Editing a nanobody against a LytTR family transcriptional regulator

The nanobody covers a patch of strands and loops on a LytTR family transcriptional regulator, where leucine and tyrosine side chains lie among polar and charged ones. All structures and binding outcomes here are computed, not measured.

Target sequence: MFTANQHFFAMSDIKKTYLFIKSDYKLIKINLSEVLYLSGLKDYTQIYLKGKASPLTTLQNLKEFETKLPKDDFVRVHRSYIVAMEQVDYISRNEITIGTNHIPIGNSFRAGLDEVIQKNS

Starting nanobody: QVQLVESGGGLVQPGGSLRLSCAASGIIGDILYMGWYRQAPGKQRELVARSYDGGDTYYADSVKGRFTISRDNDKSTVYLQMNSLKPEDTAVYYCNINYIDLRVINFFDSWGQGTQVTVSS

This is the structural model for those sequences.
Amino acid sequence: MFTANQHFFAMSDIKKTYLFIKSDYKLIKINLSEVLYLSGLKDYTQIYLKGKASPLTTLQNLKEFETKLPKDDFVRVHRSYIVAMEQVDYISRNEITIGTNHIPIGNSFRAGLDEVIQKNS
Amino acid sequence: QVQLVESGGGLVQPGGSLRLSCAASGIIGDILYMGWYRQAPGKQRELVARSYDGGDTYYADSVKGRFTISRDNDKSTVYLQMNSLKPEDTAVYYCNINYIDLRVINFFDSWGQGTQVTVSS
């Protein structure tokens, strides 16, 4: 007989695969699998996408994106950065590498990052 | 209009020191990061050091322990102290900033024209 846990929570496991963001007077659909990382300053966020030379800019802060993005797939690693864990190439003591990009790890964000790494080790 | 003025390059013997500076003017907004890239003849431009919003820093492995980046909070100026210089540090060094321009509500990268650093006996 199946365990109740395997089927009881199936509906609650649905994760977002896209978001609509407002940028340049448009609502732009972004596929979350294409997101490399986000950087933010004050109330503005840049969203870096695979294969795009220029990021998208939107009027939303990183805290708002933390609540919208799938937990553990997108991790806040610095006051100014959220990374897509799927896209990480390399993590060293003080930084994360995604392609040619070097992203800092803030001290107060290290514990949360380490937890996600441990879950996937 | 944003302008970056670099100074401090020159010729130095191995083991010597130089201090680069880069003053940014014309920014109406906030700076996400300031930093230094370098490009040696026949090589790709590489990130050497960066100072992020909040004070965290990045250093390329080849310069860790020898180079120190710092910022003047009041002047939009970034410095690179280069100690224990090696012939391999010979390159044109470029100042780079990423900032938000509040007049157009977007982020921009701006680059200096470069300053030559030559380390030879």
């Amino acid at each position: 007989m199946f365990t109740a846990n395997q089927h009881f929570f199936a509906m609650s496991d649905i994760k977002k695969t896209y978001l609509f963001i407002k940028s340049d007077y448009k609502l732009i659909k972004i596929n979350l699998s294409e997101v490399l990382y986000l950087s933010g300053l004050k109330d503005y966020t840049q969203i870096y996408l695979k294969g795009k030379a220029s990021p998208l800019t939107t009027l939303q802060n990183l805290k708002e994106f933390e609540t919208k993005l799938p937990k553990d797939d997108f991790v806040r690693v610095h006051r100014s950065y959220i990374v897509a864990m799927e896209q990480v190439d390399y993590i060293s003591r003080n930084e994360i590498t995604i392609g040619t990009n070097h992203i800092p790890i803030g001290n107060s964000f290290r514990a949360g990052l380490d937890e996600v790494i441990q879950k996937n080790s | 209009q944003v302008q970056l003025v670099e100074s401090g390059g020159g010729l130095v013997q191995p083991g010597g020191s130089l201090r680069l500076s880069c003053a940014a003017s014309g920014i109406i907004g906030d700076i996400l990061y300031m930093g230094w890239y370098r490009q040696a003849p026949g090589k790709q431009r590489e990130l050497v050091a960066r100072s992020y919003d909040g004070g965290d820093t990045y250093y390329a492995d080849s310069v860790k322990g020898r180079f120190t980046i710092s910022r003047d909070n009041d002047k939009s100026t970034v410095y690179l102290q280069m100690n224990s210089l090696k012939p391999e540090d010979t390159a044109v060094y470029y100042c780079n900033i990423n900032y938000i321009d509040l007049r157009v509500i977007n982020f921009f990268d701006s680059w200096g024209q470069g300053t030559q650093v030559t380390v030879s006996s």

Numbering is sequential along each chain, not by an antibody scheme. Each design edits the parent sequence, the best nanobody so far.

1. Problem: Ile100 in CDR3 rests against target Tyr44. Which way does Ile100 to Arg shift affinity? Solution: Downward; predicted affinity drops sharply, and the edit is discarded. No reliable complex emerges, perhaps because a long, charged side chain suits this nonpolar contact poorly.

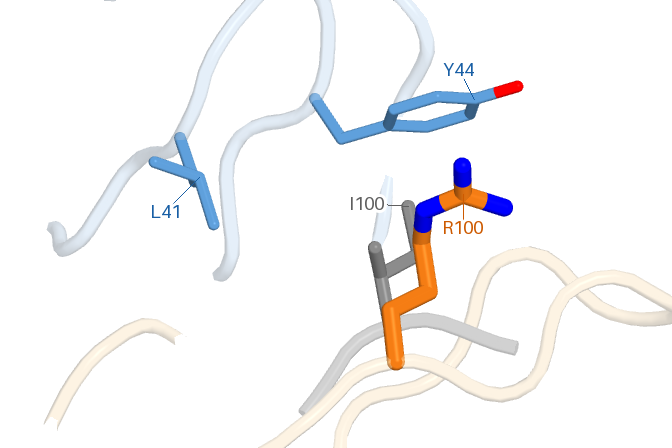
Ile100 to Arg near target Leu41 and Tyr44, with the old side chain gray, the new one orange and target residues blue. The close-ups each come from a single predicted structure, whose polar contacts are dashed; a bond that most other predictions lack is treated as absent in the text.

2. Problem: Asp53 in CDR2 touches target Leu41 and forms a salt bridge with target Arg79. True or false: Asp53 to Val leaves binding about the same? Solution: True, as modelled, so the parent sequence stays. Valine keeps the Leu41 contact without the salt bridge, suggesting that the charge pair adds little.

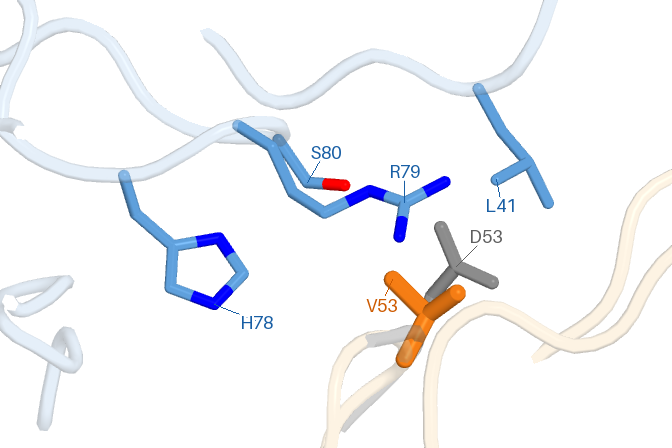
Asp53 to Val near target Leu41, His78, Arg79 and Ser80.

3. Problem: Tyr33 in CDR1 only grazes target Tyr81. Could Tyr33 to Ile weaken the interaction? Solution: Yes, it is predicted to weaken it greatly and is dropped. The nanobody has no dependable placement. So slight a contact does not explain this, though the ring may support the binding loops.

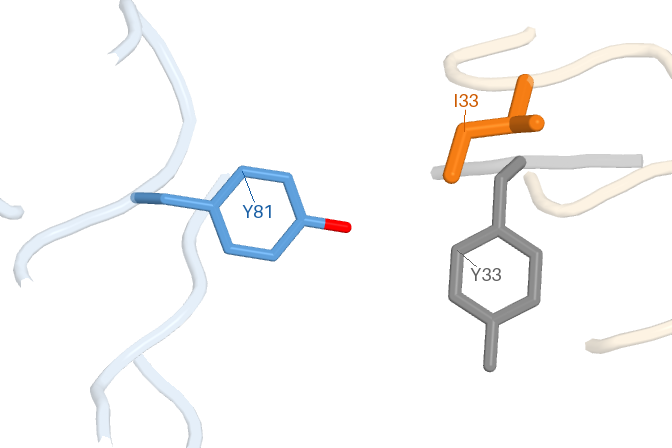
Tyr33 to Ile beside target Tyr81.

4. Problem: Asp56 in CDR2 leans on target His78 and hydrogen-bonds to it. How should Asp56 to Asn rank against the parent sequence? Solution: Above it in predicted binding, and the edit is kept. Asparagine retains the bond, touches target Pro104 and bonds to the backbone of target Ile105. Its amide can donate hydrogen bonds, unlike a carboxylate, which may explain the gain.

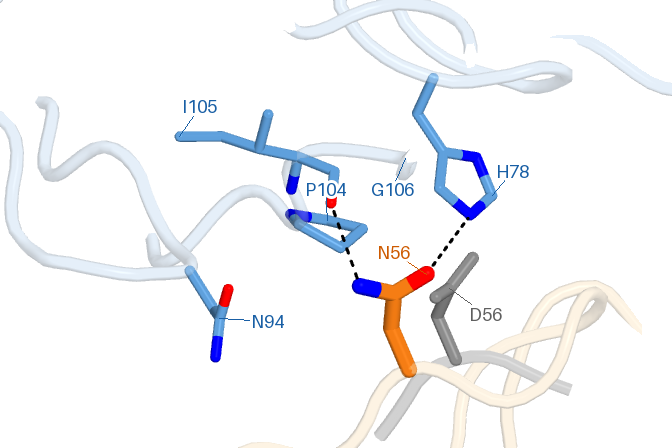
Asp56 to Asn near target His78, Pro104 and Ile105.

5. Problem: Asn98 in CDR3 just reaches target Gln46. Predict how Asn98 to His shifts affinity. Solution: Steeply downward in the computation, so asparagine stays. No convincing bound structure appears. The larger ring may fit badly in these surroundings, but the contacts leave the cause open.

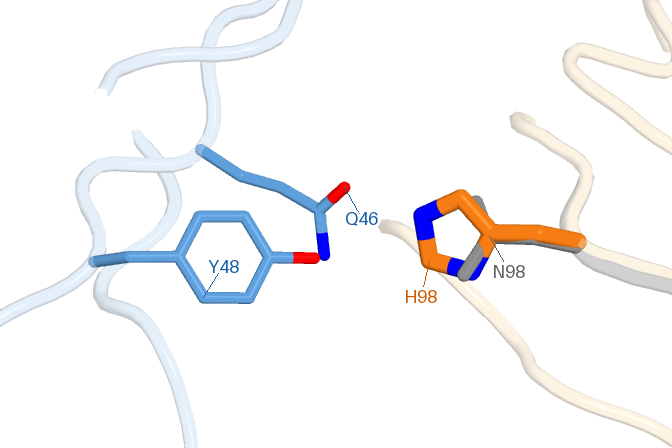
Asn98 to His, overlaid on the earlier pose, near target Gln46 and Tyr48.

6. Problem: Tyr58 in CDR2 lies against target Glu95 and His102, hydrogen-bonding to the latter. True or false: Tyr58 to Asp binds about as well as the parent sequence? Solution: False; predicted binding is far worse, and tyrosine remains. The complex becomes uncertain, plausibly because aspartate removes a broad ring and brings negative charge near Glu95.

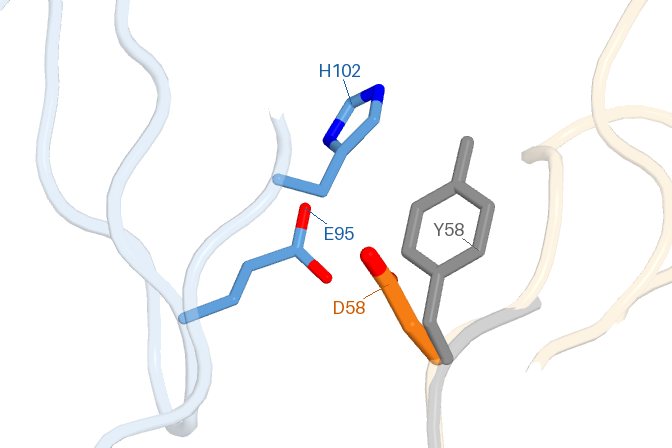
Tyr58 to Asp, overlaid on the earlier pose, near target Glu95 and His102.

7. Problem: Tyr52 in CDR2 presses on target Tyr81 and Pro104 and hydrogen-bonds to the backbone of target His102. Could Tyr52 to Val weaken the interaction? Solution: Yes, a large loss is predicted, and the edit is set aside. No clear binding arrangement results; valine is probably too short to cover both target rings.

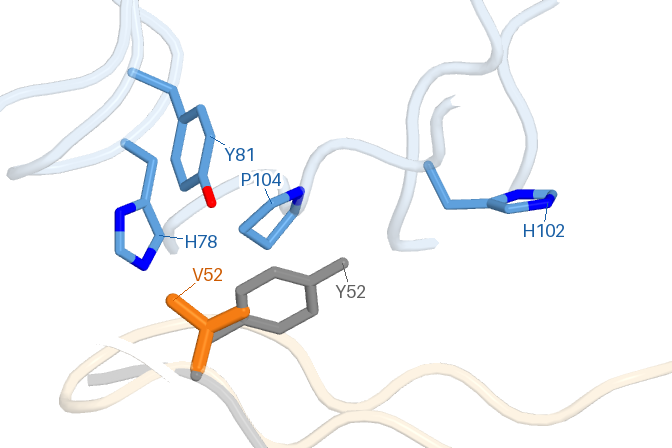
Tyr52 to Val, overlaid on the earlier pose, near target Tyr81, His102 and Pro104.

8. Problem: Asp53 now pairs with target Arg79, hydrogen-bonds to target Ser80 and bonds through its backbone to target His78. Where should Asp53 to Asn rank? Solution: Level with the parent sequence in predicted binding, so aspartate stays. Both hydrogen bonds survive, while the salt bridge and the bond from binder Tyr58 to target His102 disappear. Again the charge seems dispensable.

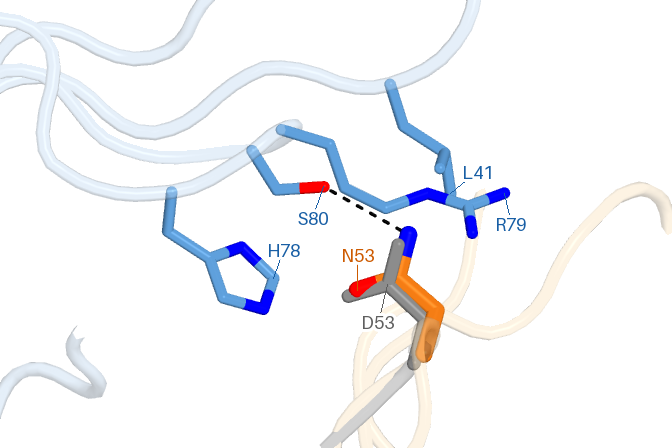
Asp53 to Asn near target Leu41, His78, Arg79 and Ser80.

9. Problem: In CDR2, Arg50 brushes target His102, while Tyr52 meets target Tyr81, Pro104 and His102. Which way do Arg50 to Lys and Tyr52 to Gln together shift affinity? Solution: Far downward, by prediction, and neither is kept. The model finds no trustworthy complex. Losing the aromatic ring is a plausible cause, but the two effects cannot be separated.

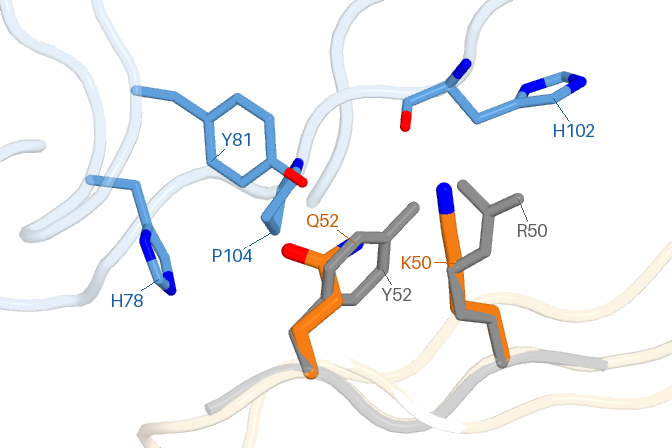
Arg50 to Lys and Tyr52 to Gln, overlaid on the earlier pose, near target Tyr81, His102 and Pro104.

10. Problem: Ile100 now contacts target Leu41 and Tyr44. True or false: Ile100 to Leu leaves binding about equal? Solution: False; this design is predicted to bind better and becomes the parent sequence. Leucine holds both contacts and adds target Lys42. Branching farther from the backbone apparently fits this surface better.

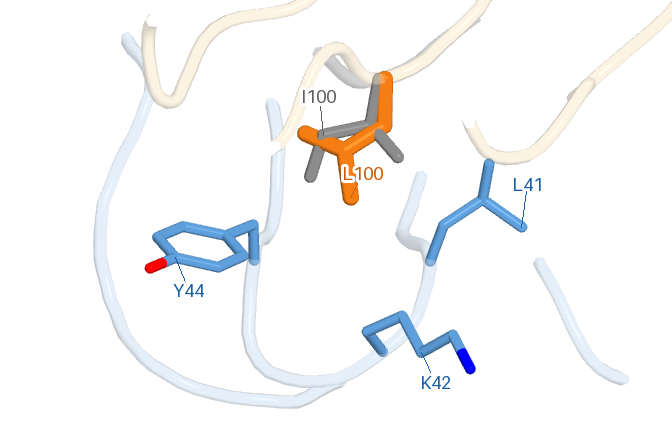
Ile100 to Leu near target Leu41, Lys42 and Tyr44.

11. Problem: The binder's Ile105, in CDR3, sits against target Tyr44. Could Ile105 to Pro weaken the interaction? Solution: Unlikely; it is expected to strengthen it and is carried forward. Proline touches the same tyrosine, so the contacts do not explain the gain. Its restricted backbone may steady the loop.

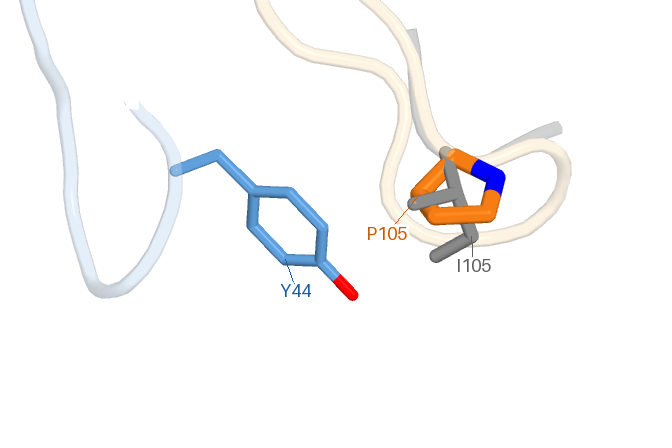
Binder Ile105 to Pro beside target Tyr44.

12. Problem: Tyr52 engages target Tyr81, Pro104 and His102, and Pro105 meets target Tyr44. How should Tyr52 to Ala with Pro105 to Tyr rank? Solution: Far below the parent sequence in predicted binding, so both edits are dropped. No credible placement remains. Lost ring packing at 52, a looser or crowded CDR3, or both could be responsible.

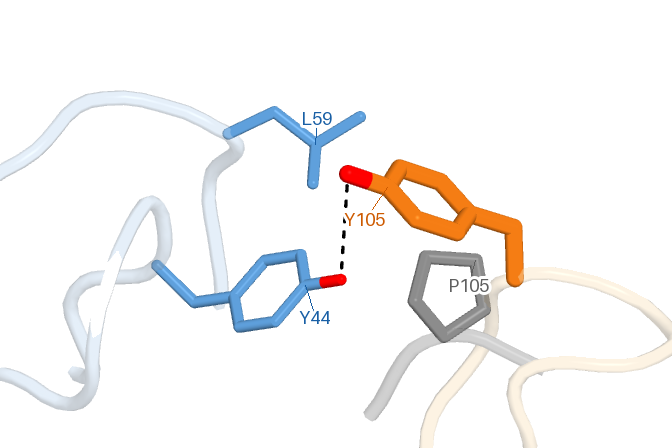
Pro105 to Tyr near target Tyr44 and Leu59.

13. Problem: Asp30 in CDR1 forms a salt bridge with target Lys42, and Phe107 in CDR3 nestles among target Gly40, Leu41, Tyr44, Gln46 and Thr57. Predict how Asp30 to Val with Phe107 to Gln shifts affinity. Solution: Downward; computed affinity falls greatly, and the parent sequence stands. The bound structure is unresolved. A charge pair and an aromatic ring vanish together, so neither alone can be blamed.

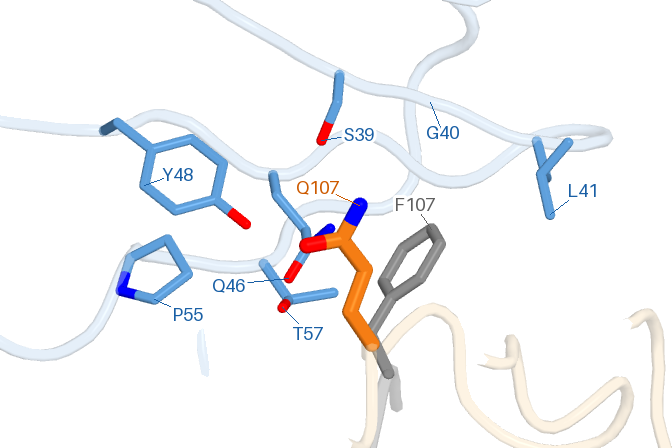
Phe107 to Gln, overlaid on the earlier pose, near target Gly40, Leu41, Gln46 and Thr57.

14. Problem: Tyr52 still covers target Tyr81 and Pro104 and bonds to target His102, while Asn98 skims target Gln46. True or false: Tyr52 to Phe with Asn98 to His binds about as well as the parent sequence? Solution: False; predicted binding improves, and both edits are kept. Phenylalanine preserves the packing without the hydrogen bond, and histidine gains a bond to Gln46. Neither earns sole credit. Histidine fares badly in design 5, so its effect seems to depend on context, perhaps binder Phe52, Leu100 or Pro105.

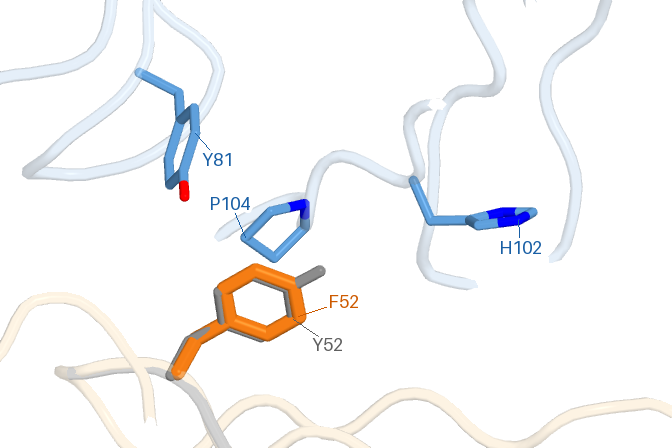
Tyr52 to Phe near target Tyr81, His102 and Pro104.

15. Problem: Phe107 remains seated among target Gly40, Leu41, Tyr44, Gln46 and Thr57. Could Phe107 to Ser weaken the interaction? Solution: Yes, severely in the prediction, so phenylalanine stays. No reliable complex forms, probably because small, polar serine cannot fill the ring's place.

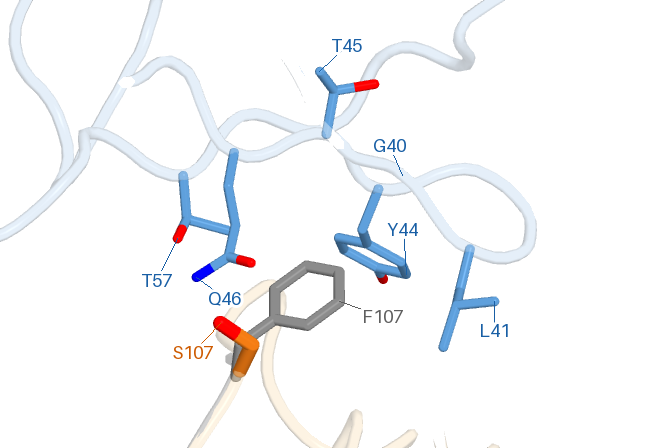
Phe107 to Ser, overlaid on the earlier pose, near target Gly40, Leu41, Tyr44, Gln46 and Thr57.

16. Problem: Leu32 in CDR1 lies against target Leu41 and Tyr81. How should Leu32 to Arg rank? Solution: Below the parent sequence in predicted binding, and leucine is retained. Arginine keeps both contacts, touches target Gly40 and hydrogen-bonds to its backbone and to target Ser39 and Ser80, while binder Phe107 loses contact with Gly40. The cost of partly burying a charge may outweigh the added bonds.

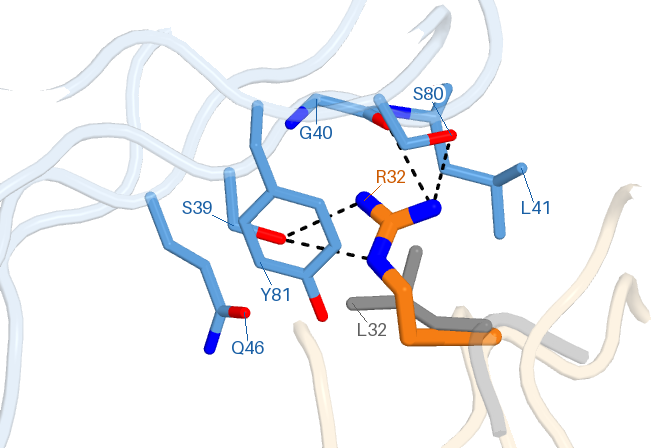
Leu32 to Arg near target Ser39, Gly40, Leu41, Ser80 and Tyr81.

Design 14 is the best overall and is predicted to bind far better than the start. It carries Tyr52 to Phe, Asp56 to Asn, Asn98 to His, Ile100 to Leu and Ile105 to Pro.

Final nanobody: QVQLVESGGGLVQPGGSLRLSCAASGIIGDILYMGWYRQAPGKQRELVARSFDGGNTYYADSVKGRFTISRDNDKSTVYLQMNSLKPEDTAVYYCNIHYLDLRVPNFFDSWGQGTQVTVSS

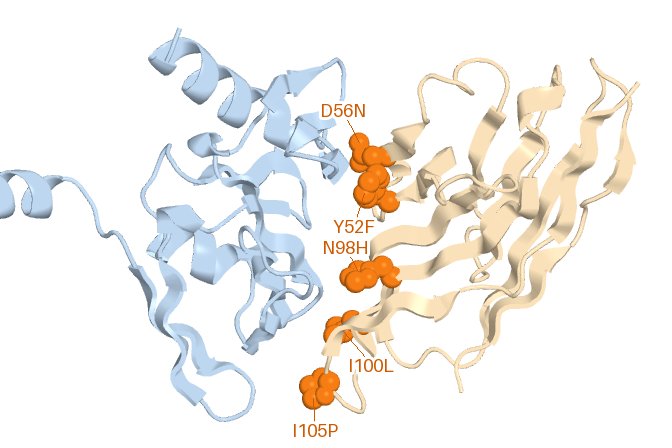
The final complex, with the target pale blue, the binder pale orange and side chains that differ from the start as orange spheres.

The predictions favor a binder with aromatic rings at three positions: 52 against target Tyr81 and Pro104, 58 against target Glu95 and His102, and 107 among target Leu41, Tyr44 and their neighbors. Around these, they favor nonpolar side chains, with leucine at 32 and 100 against target Leu41 and proline at 105 against target Tyr44.

Among the binder's polar positions, asparagine is preferred to aspartate at 56, and histidine at 98 is favored only alongside the other retained edits. Position 53 tolerates losing its charge. The predictions argue against arginine at 32 or 100, isoleucine in place of Tyr33, and small or polar replacements for the three rings that carry the interface.